Substitutions in a minibinder against an Actinomycetes DUF4440 domain-containing protein

Target, the DUF4440 domain-containing protein: MSSEVHEAASGQAEERAIRALFEATSAAWSDGDAGAFVGRYAQDATVILPGVHLRDRDGIRSAMGAAFAGPLKGSRRIHTTETVRFLGPDVAVVVTRSVTTFAGEVEPPADRWELATWTLVRRGGEWLVEAYHSSPAGLSG

Starting binder: MKFDLENFSLKELQHAQYAFNNFPFPGFGSSSESDENSKAFKQFKKLMKEFKKEIEKKIKEKKKKQ

Predicted complex (target, then binder):
Amino acid sequence: MSSEVHEAASGQAEERAIRALFEATSAAWSDGDAGAFVGRYAQDATVILPGVHLRDRDGIRSAMGAAFAGPLKGSRRIHTTETVRFLGPDVAVVVTRSVTTFAGEVEPPADRWELATWTLVRRGGEWLVEAYHSSPAGLSG
Amino acid sequence: MKFDLENFSLKELQHAQYAFNNFPFPGFGSSSESDENSKAFKQFKKLMKEFKKEIEKKIKEKKKKQ
Repeated sequence: MSSEVHEAASGQAEERAIRALFEATSAAWSDGDAGAFVGRYAQDATVILPGVHLRDRDGIRSAMGAAFAGPLKGSRRIHTTETVRFLGPDVAVVVTRSVTTFAGEVEPPADRWELATWTLVRRGGEWLVEAYHSSPAGLSG
Repeated sequence: MKFDLENFSLKELQHAQYAFNNFPFPGFGSSSESDENSKAFKQFKKLMKEFKKEIEKKIKEKKKKQ
């Protein structure tokens, strides 16, 4: 049996681990659990949104914890993976379509969706978010 | 507006204040056209504005007790 079979199976396992990371962050968001939320982030992770720059895990935890206690209470965040590109065995660049639904909202409007780029690193067998950057999908009417 | 900030430390509140001081509000390219008419999004923006004020108030209260 060739190394191609082992590599393909390993790649599928790593993609599943990455998708599990996104599901874990979405679940932590829905639970309003900032500790669980940042458990998938590297200590030096950065997050950039329009007008917001969070510079490390402590900053992310503080911002998200306060937001979950306030304006984001009852919200959900969903990530749908578009691409997963492995730059090496321990580095991945992922693009998701992502959206937040707010408290009391059944479904978000179609033009609220965002595109997000994630830089993921594997350390100690675990995938972690090293960088996250999102912006509106940019569909102007 | 009531936010559950009682259990946050001064340092945590200061980190949150730093993060949200520059958070964009209406008309700064952060919302969709449908969101301008969305009651849920309008309420979120209102809550964000009040949240920033409440964080500032809570920071001042904790500093007075030091």

All structures and effects on binding described here were predicted computationally rather than measured.

1. Our model suggested that Ala16→Ile enhanced recognition of the target. In the binder's first helix, alanine had only grazed target Ser62, Ala63 and Ala66, whereas isoleucine packed against Ser62 and Ala63, probably filling space that a methyl group could not. Elsewhere, binder Tyr18 gained a hydrogen bond to target His53, while binder Glu12 lost its salt bridge to target Arg61. This mutant became the current lead.

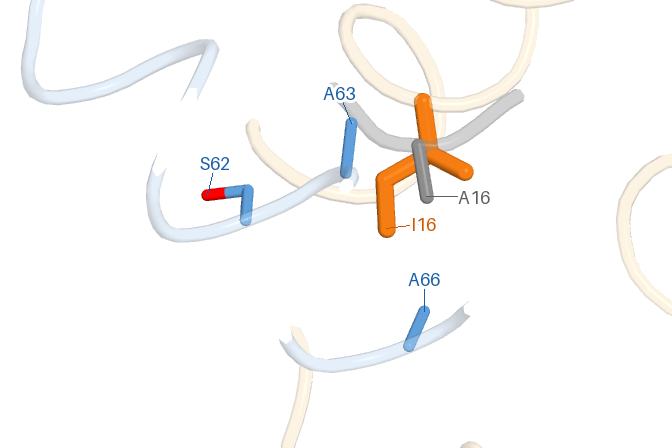
Ala16→Ile beside target Ser62, Ala63 and Ala66, with the old side chain gray, the new one orange and target residues blue. Here and below, any dashes link polar atoms that lie close in one sampled model; the text goes by what most predictions agree on, which may be fewer bonds.

2. For Phe25→Tyr/Phe44→Glu, predicted binding was far worse than for the current lead. Binder Phe25, in a loop, had rested on target Pro50 and Gly51, and Phe44, in the third helix, on target Pro71, Leu72 and Phe102. The mutant could not be placed reliably on the target. A carboxylate facing that nonpolar patch seemed the likelier cause, although the two substitutions were not separated.

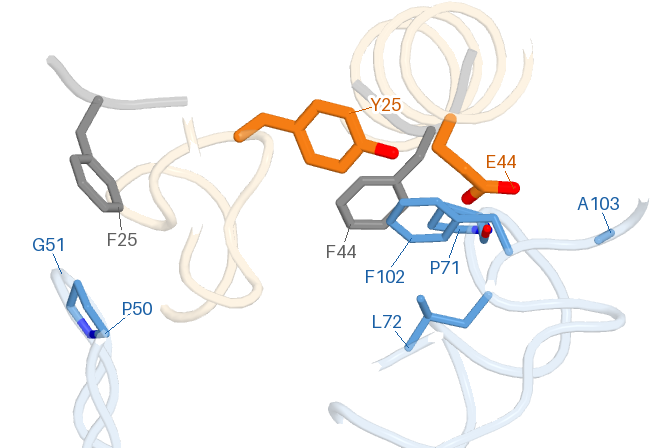
Phe25→Tyr/Phe44→Glu with target Pro50, Gly51, Pro71, Leu72 and Phe102.

3. In the modelled complex, Gln43→Lys was an essentially affinity-neutral change. Neither side chain made a lasting contact from this third-helix position, so the added charge presumably had little to act on. A backbone hydrogen bond appeared between binder Phe23 and target Gly51, but the substitution was not kept.

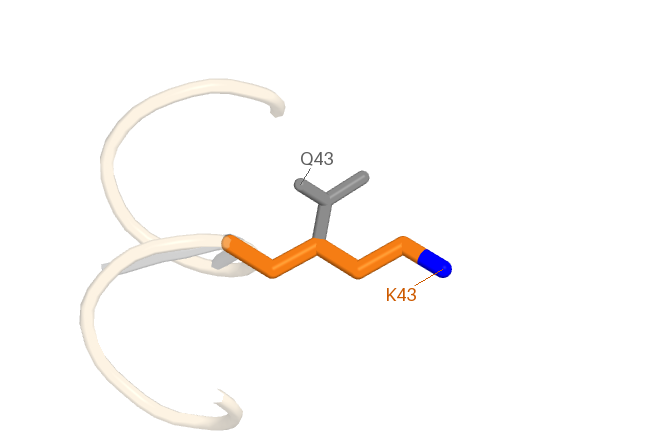
Gln43→Lys, with no target residue near enough to be drawn.

4. The model suggested that Ala40→Val/Phe51→Tyr left affinity far lower than before. From the binder's third helix, Ala40 had touched target Glu105, and Phe51 had covered target Ala66 and Pro71. No dependable binding mode emerged for the mutant. Valine may have crowded its site or strained the helix, or the tyrosine hydroxyl may have been costly to bury.

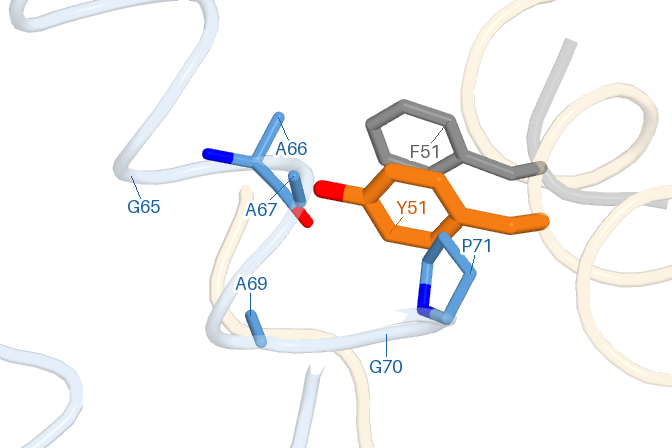
Phe51→Tyr near target Ala66, Ala67, Gly70 and Pro71.

5. Predicted affinity improved after Phe8→Tyr. In the binder's N-terminal loop, phenylalanine had lain against target Ser62 and Ala66. Tyrosine kept the packing on Ala66 and hydrogen-bonded to that residue's backbone, suggesting that the hydroxyl helped anchor the ring. The backbone bond between binder Phe23 and target Gly51 also formed. The current lead now carried Tyr8 and Ile16.

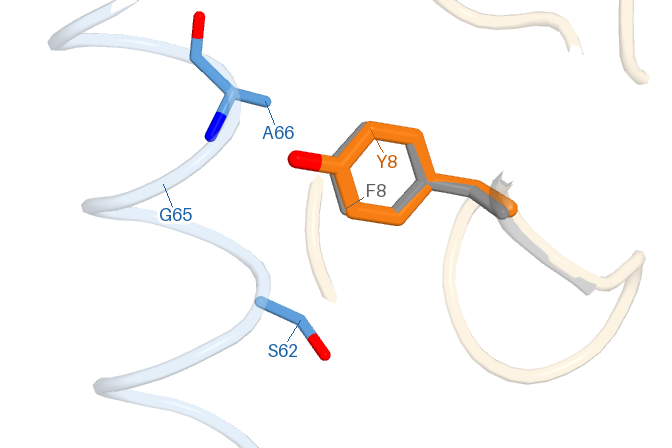
Phe8→Tyr beside target Ser62, Gly65 and Ala66.

6. Our model suggested that Ala19→Val had little effect on recognition. Alanine, in the first helix, had packed against target Leu54 and shared a backbone hydrogen bond with target His53. Valine leaned instead on target Val52 and Ala63, while binder Ile16 lost its own contact with Ala63. The gains and losses apparently balanced, and alanine was retained.

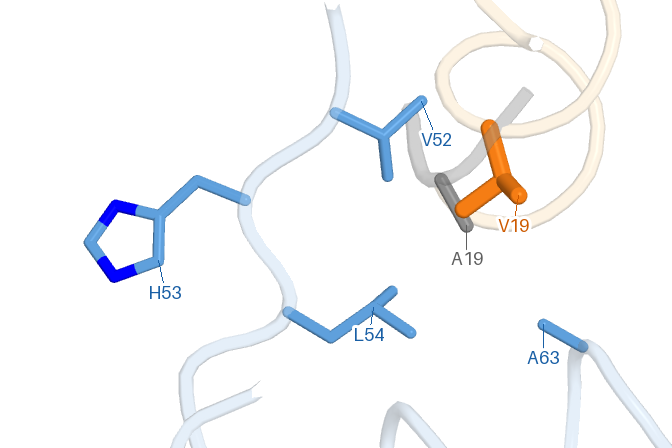
Ala19→Val among target Val52, His53, Leu54 and Ala63.

7. With Tyr18→Ala, computed binding held about level. This first-helix tyrosine had packed against and hydrogen-bonded to target His53 and Arg55, whereas alanine made no persistent contact. The contacts did not explain so small an effect, though polar interactions that compete with water often yield little net energy. The current lead kept Tyr18.

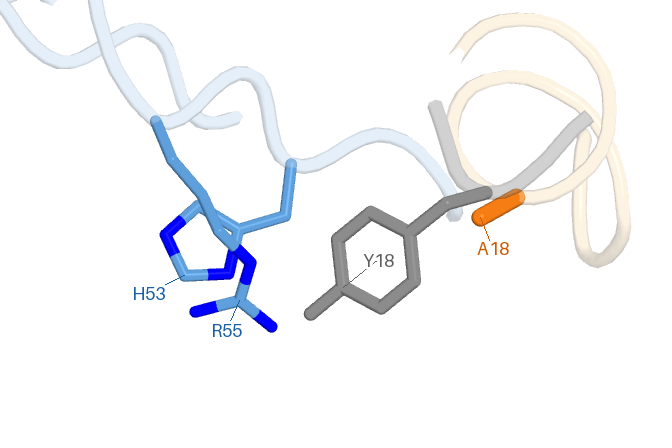
Tyr18→Ala opposite target His53 and Arg55.

8. For the binder in complex with the target, His15→Gln/Phe20→Tyr was predicted to enhance affinity. Both positions lay in the first helix. Histidine had found no stable partner, but glutamine packed against target Gly59 and hydrogen-bonded to target Ser62. Tyrosine preserved the ring's contacts with target Val52 and Ala63 and added a hydrogen bond to the Ala63 backbone. Binder Phe28 also reached target Pro136. Either substitution could have supplied the gain, and both joined the current lead.

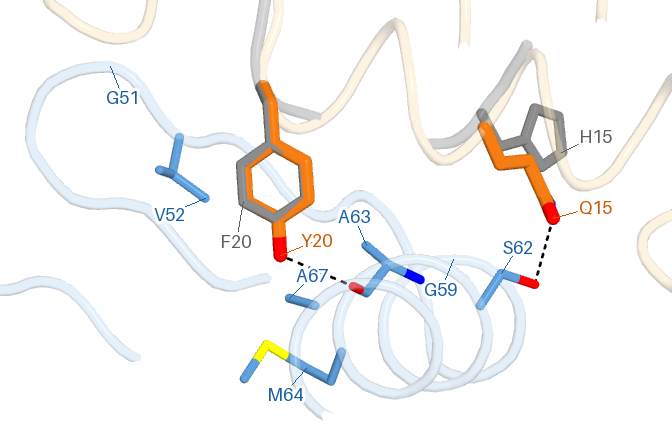
His15→Gln/Phe20→Tyr with target Val52, Gly59, Ser62 and Ala63.

9. The model put affinity after Ile16→Leu/Asn22→Tyr far below that of the current lead. Leucine still met target Ala63 and Ala66 but no longer Ser62, and the loop tyrosine only brushed target Gly51, where asparagine had packed. Binder Gln15 also lost its hold on target Gly59 and Ser62. Altered branching at position 16 or extra bulk at position 22 may have loosened the fit of the first helix.

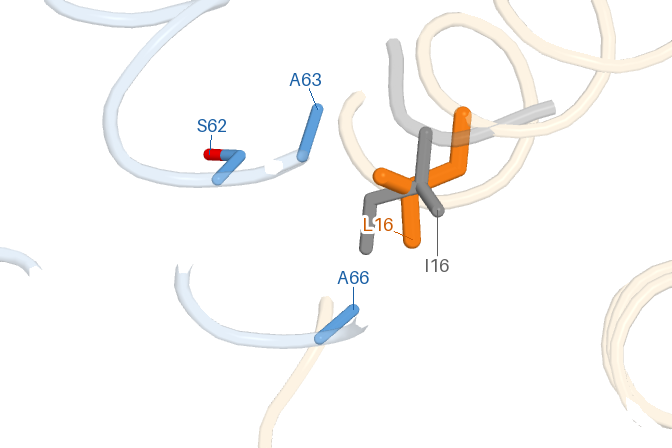
Ile16→Leu against target Ser62, Ala63 and Ala66.

10. Expected affinity after Lys2→Leu/Phe51→Ile was greatly reduced. Binder Lys2, in the N-terminal loop, had not steadily engaged the target, while Phe51 had lain over target Ala66 and Pro71. The mutant gave no trustworthy complex. Together with mutant 4, this hinted that position 51 needed a flat, nonpolar ring, but Phe51 was never changed alone.

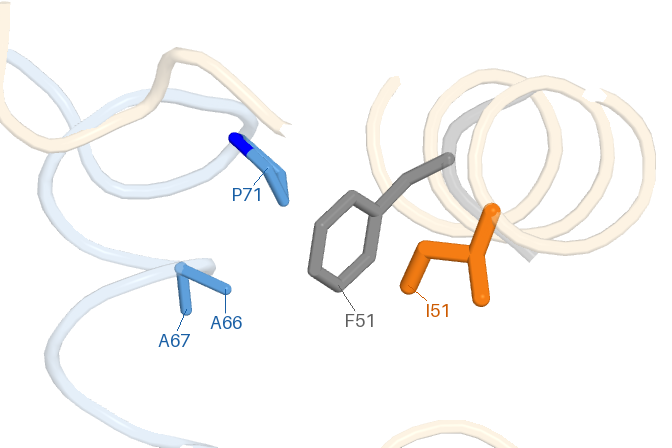
Phe51→Ile, overlaid on the earlier design's pose, with target Ala66, Ala67 and Pro71.

11. Our model suggested that Ala19→Val/Phe44→Leu severely hindered recognition. Valine packed against target Val52 and Leu54, without alanine's backbone bond to target His53. Leucine reached target Pro71 and Phe102 but missed Leu72. The binder shifted, and its Gln15 came away from target Gly59 and Ser62. Since Val19 had been tolerated in an earlier background, the loss of the ring at position 44 was the stronger suspect.

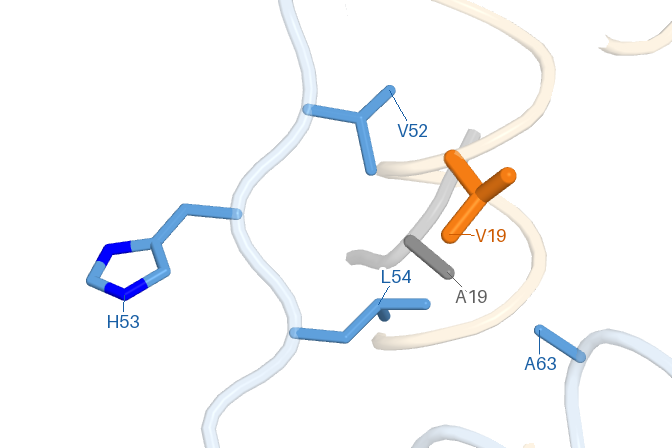
Ala19→Val beside target Val52, His53, Leu54 and Ala63.

12. In the case of Glu12→Gln, predicted binding stayed much the same. The first-helix glutamate had skimmed target Ser62, and glutamine settled against it more closely. The salt bridge to target Arg61 had already disappeared in mutant 1, which may explain why removing the charge mattered so little. The current lead was unchanged.

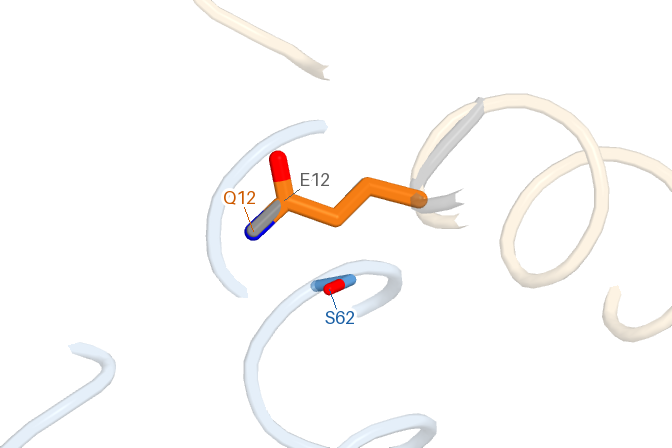
Glu12→Gln next to target Ser62.

13. In the computed complex, Tyr8→Thr was a strongly affinity-reducing change. Threonine kept neither the packing on target Ala66 nor the hydrogen bond to its backbone. The binder moved, with its Phe3 sliding from target Gly70 and Pro71 to Ala66 and Ala69. Taken with mutant 5, this suggested that a hydroxyl helped here only when a ring supplied the reach and packing surface.

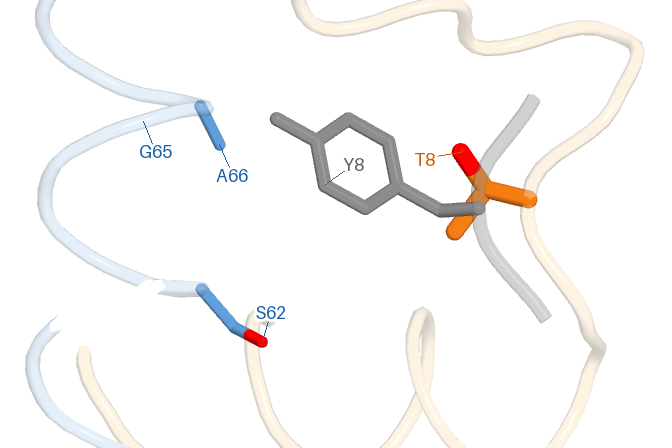
Tyr8→Thr near target Ser62, Gly65 and Ala66.

14. The model suggested that Leu47→Arg left affinity lower than before. Like the third-helix leucine it replaced, arginine packed against target Pro71, and it added a hydrogen bond to the backbone of target Gly70. The contacts alone did not account for the decline. Desolvating and ordering a long, charged side chain may have cost more than the bond returned.

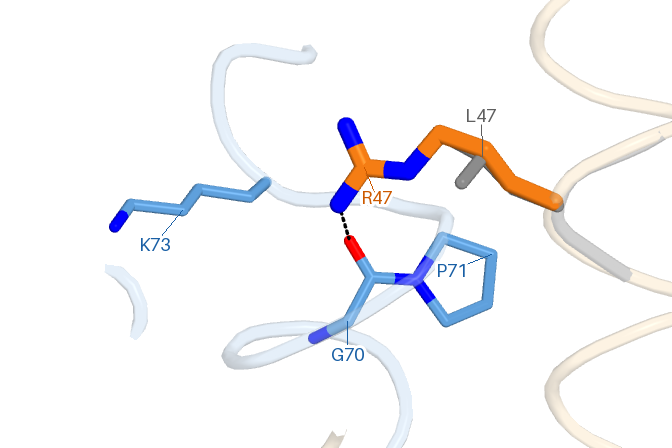
Leu47→Arg with target Gly70, Pro71 and Lys73.

15. Predicted affinity fell steeply after Phe44→Trp. Phenylalanine had fitted against target Pro71, Leu72 and Phe102, but with tryptophan the binder's placement became uncertain. The indole was probably too large or differently shaped for this site. Made alone, this substitution indicated that aromatic character was not sufficient, and it agreed with the poor predictions for the mutants containing Glu44 and Leu44.

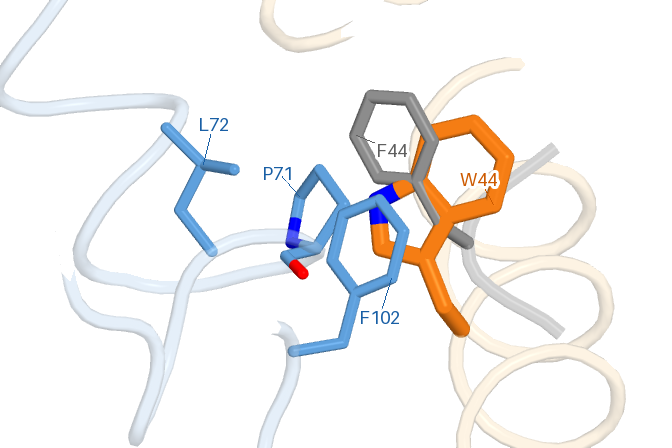
Phe44→Trp against target Pro71, Leu72 and Phe102.

16. Our model suggested that Ser31→Glu did not appreciably affect recognition. This binder loop serine had made only glancing contact with target Asp111, and glutamate found no consistent partner. The new charge could presumably remain in solvent, and the substitution was not carried forward.

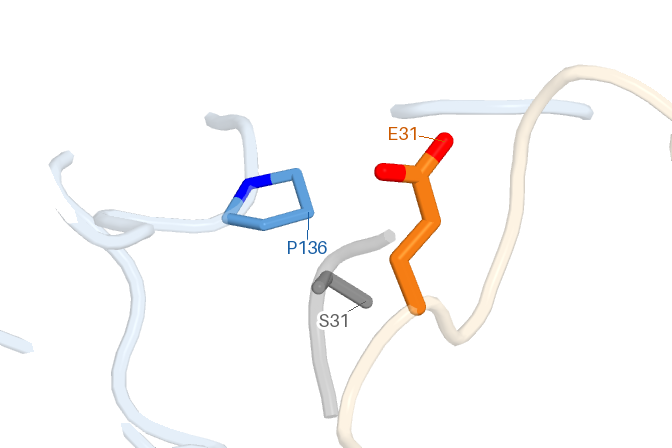
Ser31→Glu near target Pro136.

The best design was mutant 8, carrying Phe8→Tyr/His15→Gln/Ala16→Ile/Phe20→Tyr. Its interface was modelled with confidence, and its predicted binding was far better than that of the starting binder.

Final binder: MKFDLENYSLKELQQIQYAYNNFPFPGFGSSSESDENSKAFKQFKKLMKEFKKEIEKKIKEKKKKQ

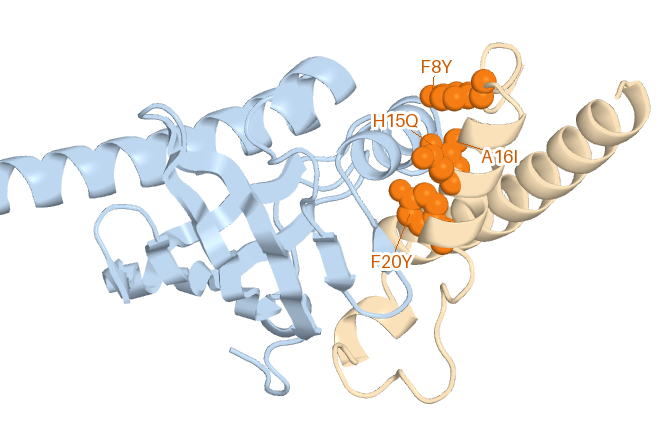
The whole final complex, with the target pale blue, the binder pale orange and the side chains that differ from the start as orange spheres.

The predictions favored a closely fitted nonpolar face over target Pro71, Leu72 and Phe102. Phenylalanine was preferred at binder position 44, leucine over arginine at 47, and probably phenylalanine at 51. Along the target helix spanning Gly59 to Ala66, they favored packing combined with well-placed hydrogen bonds: binder Ile16 for nonpolar bulk, Tyr8 for a ring that could also bond to the target backbone, and Gln15 with Tyr20, supported only as a pair. Binder Ser32, Ser34 and Asp35 supplied polar contacts to target Asp111 and Arg112, although their importance went untested.

Binder positions 12, 18, 19, 31 and 43 tolerated the single substitutions tried, without predicted gain. The predictions argued against resizing Phe44, removing the ring at position 8, bringing charge against target Pro71, or combining Leu16 with Tyr22. New hydrogen bonds accompanied predicted gains where uncharged side chains also packed well, but an extra bond was no guarantee of improvement.